Target, a DUF2188 domain-containing protein from Sinimarinibacterium sp. CAU 1509: MRVTTGFMLYVEGKPTKVSPTLKEAKEQAAAYLPAGVPLKIESHVAPAPSQAWNYDHTLQQWVEQR

Starting antibody Fv, with heavy (HC) and light (LC) chains each numbered sequentially: VH: EVQLVESGGGLVQPGGSLRLSCAASGFTFSDYDMHWVRQATGKGLEWVSGIDGGGITKYPDSVKGRFTISRENAKNSLYLQMNSLRAGDTAVYYCARDGSPSGSPYIGMDVWGQGTTVTVSS VL: DIQMTQSPSTLSASVGDRVTITCRASQSIYSELAWYQQKPGKAPKLLIYKASTLQSGVPSRFSGSGSGTEFTLTISSLQPDDFATYYCKQDFSFYTFGQGTKVEIK

Co-folded model of the target and the binder:
Amino acid sequence: MRVTTGFMLYVEGKPTKVSPTLKEAKEQAAAYLPAGVPLKIESHVAPAPSQAWNYDHTLQQWVEQR
Amino acid sequence: EVQLVESGGGLVQPGGSLRLSCAASGFTFSDYDMHWVRQATGKGLEWVSGIDGGGITKYPDSVKGRFTISRENAKNSLYLQMNSLRAGDTAVYYCARDGSPSGSPYIGMDVWGQGTTVTVSS
Amino acid sequence: DIQMTQSPSTLSASVGDRVTITCRASQSIYSELAWYQQKPGKAPKLLIYKASTLQSGVPSRFSGSGSGTEFTLTISSLQPDDFATYYCKQDFSFYTFGQGTKVEIK
């Protein structure tokens, strides 16, 4: 089985779109920045996600979750 | 030029299985998300499955566990494996392309096939 | 799951009328809404995406508005070609269609 890699954007905890790159996932998230809501991106490599990032609205930056 | 052609519909008994195919042409298939959408006679549209270019799948609760979407990018082909079929699955099944290639603004399901009919009856 | 409710279910109007169809979401879907037109025996046709952006080749008498939970499709001057059923679809999280609005021309 091929390992599939993608980046799922979560807006207020809801899954929305999968992007092929982290950069594209951040671009998708830009539409939601004015709302100030929780934003998370998870990388998805079968069988399990390997990394996640949360948007910090105060810092105006994506911060890797660890 | 852009075309989607469904096949594999037919008559099947409750509890049976059926596999639908969708042949795509006129565009770079692997760049697009693909969907199956169904419509019972005289009823509204219901999304039943989606798959992105990298193979990540999505399902509504009504078909989860019974339907499996898949794709073969090298063959420009989309599939829907339907198991444990019920009378309520009787519908025309459309193949649809999500019209937002990687790096583009989202557009929606902009290209649809003609549909293939599935009838689940004793 | 996000529920989409259209009103009215059926609408009768005359050529030249302004027609408005409403779609309500059970939670905010921001502007992640599309409108489709379907004629009998045919596949749906995309009219509007991102709530208000007109798809290429769609007549300018069609327009969409709204954000959050309430959205409208407007046909400014109904034409005979506009007899059809119209569906909204949210594409914020997964995909849900409204139940449809049939527009009948007198």

All structures and binding effects here were predicted from modelled interfaces, not measured.

## Variant 1: LC S93→G

LC S93, in CDR-L3, lay against target K14 and hydrogen-bonded to the backbone of target P15. Predicted binding with S93→G worsened sharply. No reliable pose emerged, perhaps because glycine removed the hydroxyl and loosened the loop.

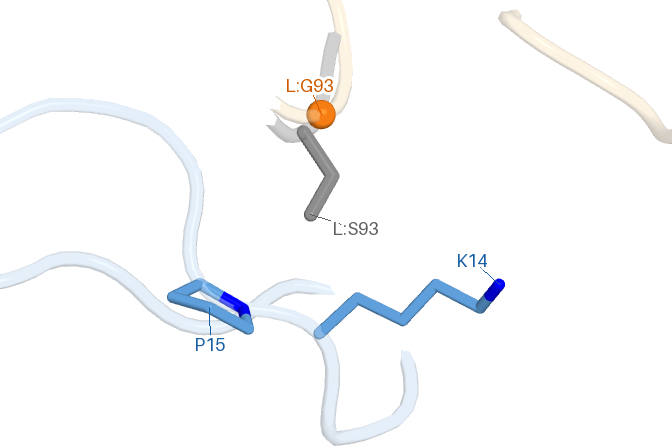
LC S93→G beside target K14 and P15, with the old side chain gray, the new one orange and target residues blue. These views use one predicted model apiece and draw its polar contacts as dashes; the description keeps to bonds found in a majority of the models.

## Variant 2: HC D52→F + LC Y30→D

HC D52 (CDR-H2) touched target V18, while LC Y30 (CDR-L1) rested on target V11 and Y32 and hydrogen-bonded to E12. With both swaps present, the predicted hold loosened greatly. The complex could not be modelled confidently. Aspartate may have been repelled by target E12, but neither swap was tested alone.

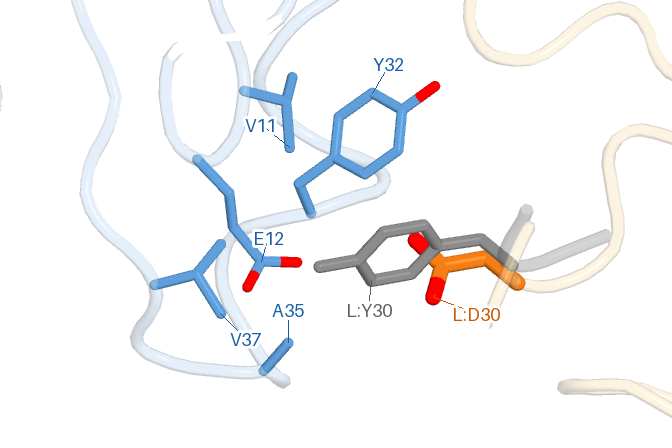
LC Y30→D, overlaid on the parent pose, near target V11, E12 and Y32.

## Variant 3: LC Y30→I + F92→I

LC Y30 and F92 (CDR-L3) shared target V11 and Y32, and F92 also reached target K14 and T16. The model said the pair weakened the interface severely. It found no dependable pose, suggesting that branched side chains could not replace both flat rings.

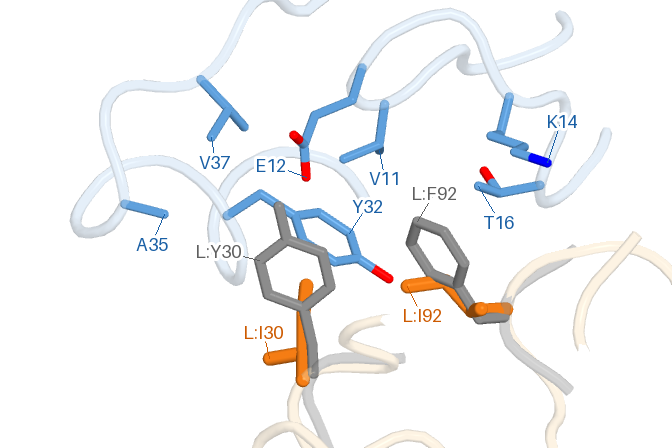
LC Y30→I + F92→I, overlaid on the parent pose, near target V11, K14, T16 and Y32.

## Variant 4: LC Y30→W

This swap kept an aromatic ring where LC Y30 met target V11, E12 and Y32. Affinity was estimated to be far below that of the parent sequence. The pose was again uncertain. Aromaticity alone seemed insufficient, since tryptophan is bulkier and lacks the hydroxyl that probably bonded to target E12.

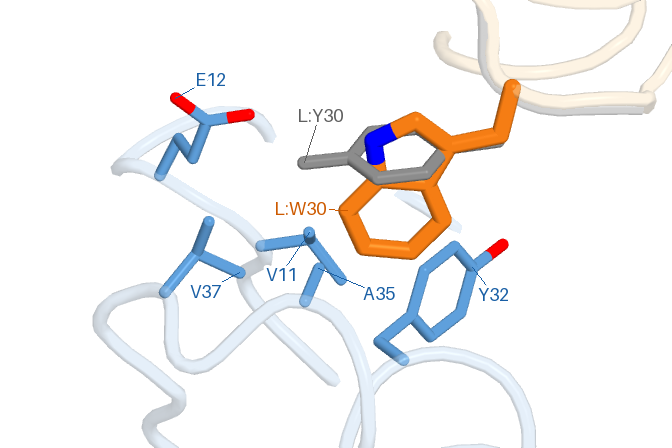
LC Y30→W, overlaid on the parent pose, near target V11, E12 and Y32.

## Variant 5: HC D98→Q

HC D98, in CDR-H3, only grazed target K17. The predicted effect of D98→Q was to improve binding, and this variant became the parent sequence. Glutamine made no persistent target contact, so the contacts did not explain the gain.

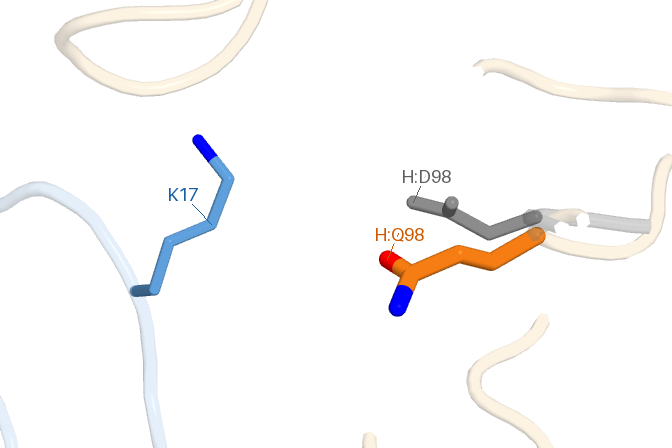
HC D98→Q near target K17.

## Variant 6: HC D52→T + LC F94→W

In the new parent, HC D52 just brushed target V18, and LC F94 (CDR-L3) lay on target P15. After these swaps, the binder was predicted to bind tighter, and both were carried forward.

HC T52 packed against target V18, LC W94 covered target M8 as well as P15, and HC G54 gained a backbone-to-backbone hydrogen bond with target T5. Threonine's methyl group and the larger indole plausibly suited these nonpolar residues, though their contributions were not separated.

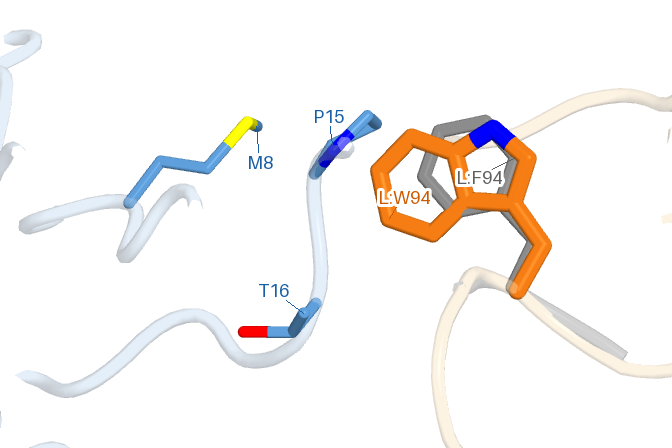
LC F94→W beside target M8, P15 and T16.

## Variant 7: HC G54→Y

HC G54, in CDR-H2, made the backbone bond to target T5. Modelled binding with G54→Y worsened. Tyrosine reached target P20, but HC S102 lost that residue and HC I56 lost target T4. The close backbone approach may have left no room for a side chain.

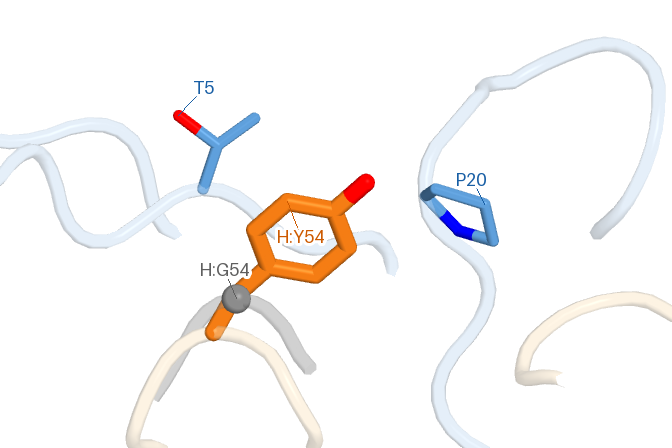
HC G54→Y with target T5 and P20.

## Variant 8: LC Y30→A + F92→L

These swaps replaced the two LC rings lying on target V11 and Y32. With both present, the computed hold loosened greatly.

LC A30 touched target A31 and Y32, while LC L92 touched target Y32 and V37 and bonded to K14 through its own backbone. The pose shifted, costing HC G54 its bond to target T5 and HC I56 its contacts with target T4 and V18. The rings therefore seemed to help position the whole Fv.

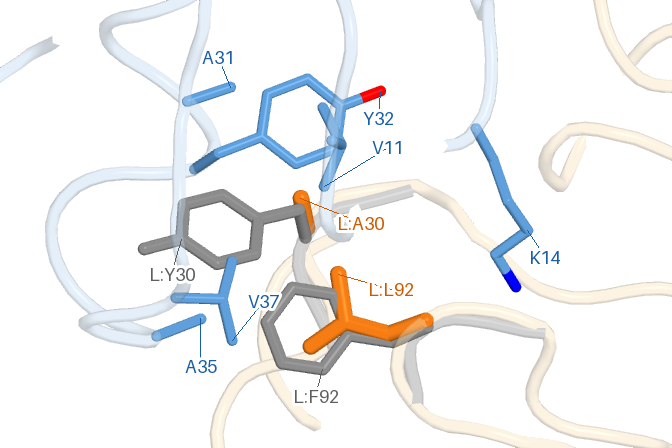
LC Y30→A + F92→L near target K14, A31, Y32 and V37, with the parent overlaid on the new pose.

## Variant 9: HC S102→N

HC S102, in CDR-H3, sat against target P20. The model said S102→N left binding about the same, and the swap was not kept. Asparagine still touched target P20. A new salt bridge between LC E32 and target K17 may have offset two lost contacts, HC S104 with target Q28 and LC Y30 with target V11.

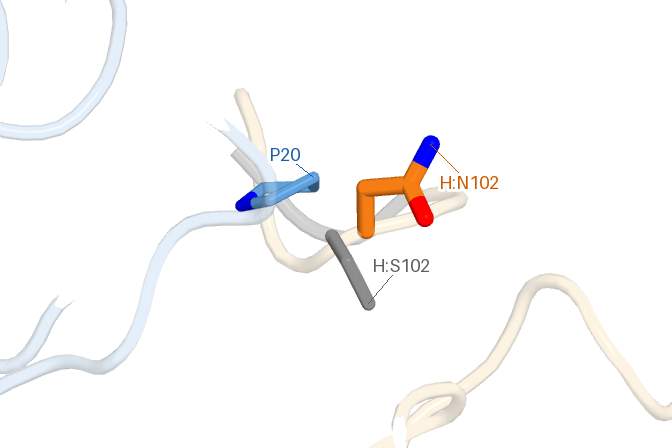
HC S102→N beside target P20.

## Variant 10: HC G55→R + LC S93→L

HC G55 (CDR-H2) skimmed target T4, and LC S93 contacted target K14 and P15. The variant's affinity was estimated to be lower than the parent's.

HC R55 packed against target R2, and LC L93 kept target K14 but lost the P15 hydrogen bond. LC Q27 and F92 lost target K14, and LC W94 lost target M8. Target K17 gained the LC E32 salt bridge but also came near the like-charged LC K50. Disturbed CDR-L3 packing was a plausible cause, though either swap could have contributed.

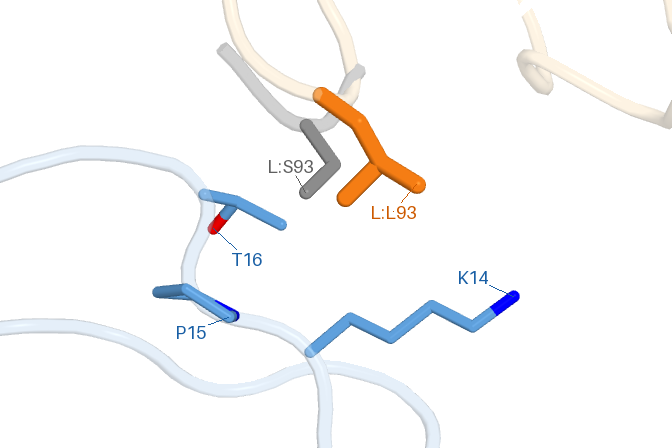
LC S93→L beside target K14, P15 and T16.

## Variant 11: HC G103→H + LC S93→M

HC G103 (CDR-H3) lightly touched target S19, P20, E24 and Q28, while LC S93 bonded to target P15. The predicted effect of the pair was to reduce binding.

HC H103 packed on target P20 and hydrogen-bonded to V18 and Q28, and the LC E32 salt bridge appeared. LC M93 touched target K14 and P15 without serine's bond. HC G54, S102 and S104 lost their links to target T5, P20 and Q28, respectively. The new contacts apparently did not repay those displaced.

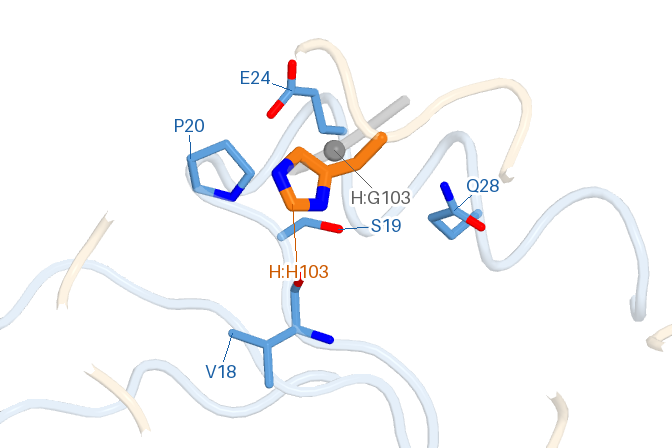
HC G103→H among target V18, S19, P20, E24 and Q28.

## Variant 12: LC S93→G

The serine contacting target K14 and P15 was again swapped alone, now in a parent carrying HC D52→T + D98→Q and LC F94→W. After S93→G, the binder was predicted to bind more loosely.

Glycine hardly touched either residue, and LC W94 lost target M8, although LC E32 paired with target K17 and HC K58 bonded to the target T16 backbone. Serine's hydrogen bond probably helped seat CDR-L3.

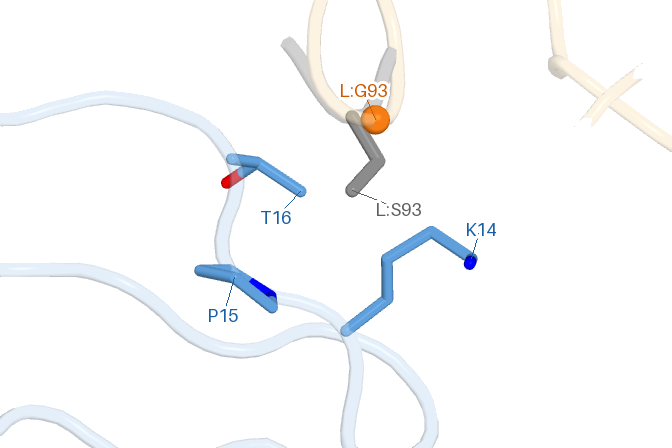
LC S93→G near target K14, P15 and T16.

## Variant 13: HC I56→F

HC I56, in CDR-H2, nestled among target T4, T5, G6, V18 and H44. Predicted binding with I56→F held about level, and the parent sequence stayed. Phenylalanine touched target M8, V18 and H44, while HC G54 lost its bond to target T5. Fresh hydrophobic packing may have compensated.

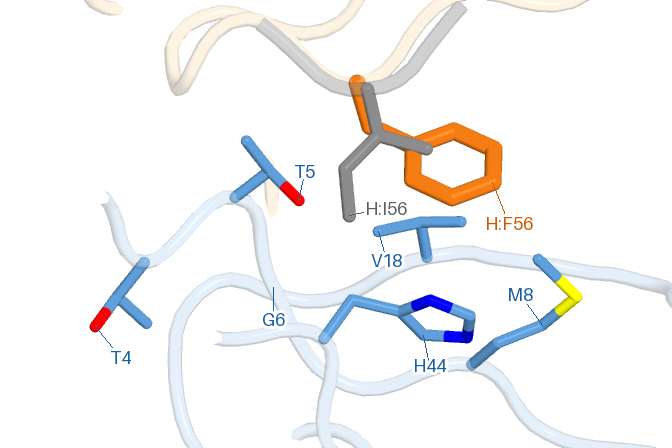
HC I56→F among target T4, T5, G6, M8, V18 and H44.

## Variant 14: HC I56→S + LC S93→D

HC I56 covered the patch around target V18 and H44, and LC S93 bonded to the target P15 backbone. With both swaps present, the predicted hold loosened drastically. No trustworthy pose was found. Serine offers little nonpolar surface and aspartate cannot normally donate a hydrogen bond, so either could have hurt.

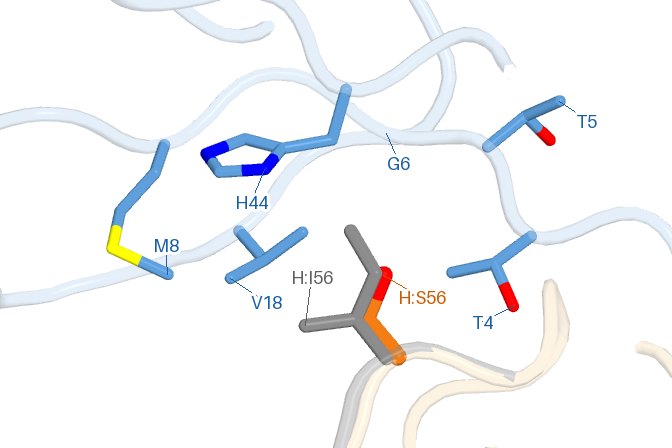
HC I56→S, overlaid on the parent pose, near target T4, V18 and H44.

## Variant 15: HC G55→Q

HC G55 made only glancing contact with target T4. The model said G55→Q strengthened the interface, and this variant became the parent sequence. Glutamine merely brushed target V3 and T4, leaving the gain unexplained by contacts.

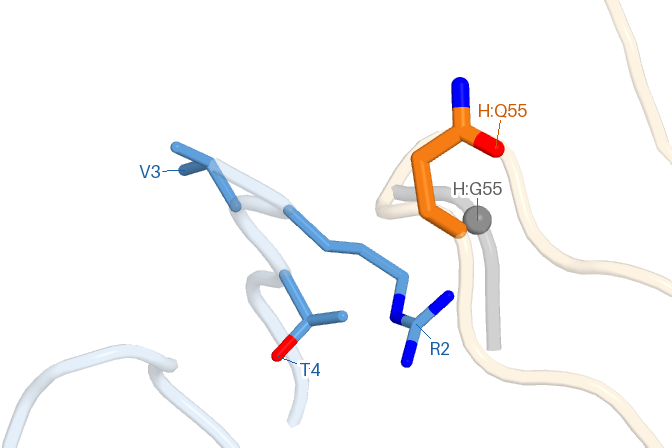
HC G55→Q near target R2, V3 and T4.

## Variant 16: HC S104→R

HC S104, in CDR-H3, hydrogen-bonded through its backbone to target Q28. Affinity with S104→R was estimated to be close to the parent's, and the swap was not adopted. Arginine kept the same bond, which probably depended little on the side chain.

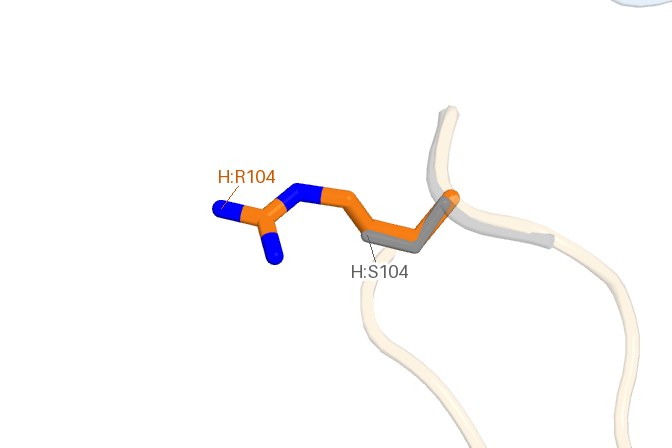
HC S104→R, with no target residue near enough to draw.

## Variant 17: HC G54→A

This swap added a methyl group where HC G54 met the backbone of target T5. Its predicted effect was to reduce binding. Alanine lost the bond and only grazed target T4, T5 and G6. As with tyrosine, crowding or altered loop geometry was the likely cause.

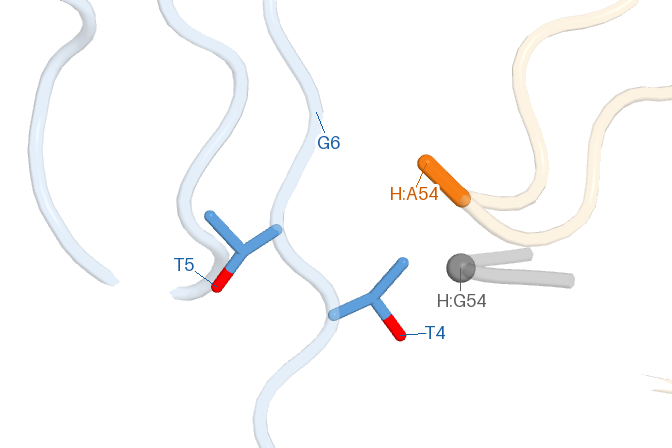
HC G54→A beside target T4, T5 and G6.

## What the predictions favored

The best design was variant 15, carrying HC D52→T + G55→Q + D98→Q and LC F94→W. It had a confidently modelled interface and was predicted to bind far better than the start.

Final sequence: VH: EVQLVESGGGLVQPGGSLRLSCAASGFTFSDYDMHWVRQATGKGLEWVSGITGGQITKYPDSVKGRFTISRENAKNSLYLQMNSLRAGDTAVYYCARQGSPSGSPYIGMDVWGQGTTVTVSS VL: DIQMTQSPSTLSASVGDRVTITCRASQSIYSELAWYQQKPGKAPKLLIYKASTLQSGVPSRFSGSGSGTEFTLTISSLQPDDFATYYCKQDFSWYTFGQGTKVEIK

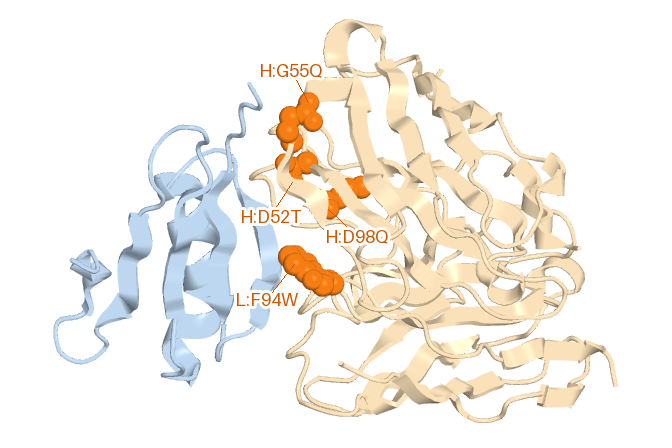
The final complex, with the target pale blue, the binder pale orange and changed side chains as orange spheres.

On the LC, the predictions favored tyrosine at 30 for target E12 and Y32, with phenylalanine at 92 over target V11, T16 and Y32, although position 92 was never changed alone. They favored serine at 93 to bond with the target P15 backbone. Tryptophan at 94, spanning target M8 and P15, gained only as part of a pair with HC T52.

On the HC, they favored that threonine against target V18, glycine at 54 beside target T5, and a sizable hydrophobic residue at 56 for target V18 and H44. Glutamine helped at 55 and 98 for unclear reasons, while 102 and 104 each tolerated a larger polar residue.

The predictions argued against replacing LC Y30 or S93, removing both LC rings at 30 and 92, or adding a side chain at HC 54. They also argued against chasing new contacts with this target at the expense of those already seating the loops.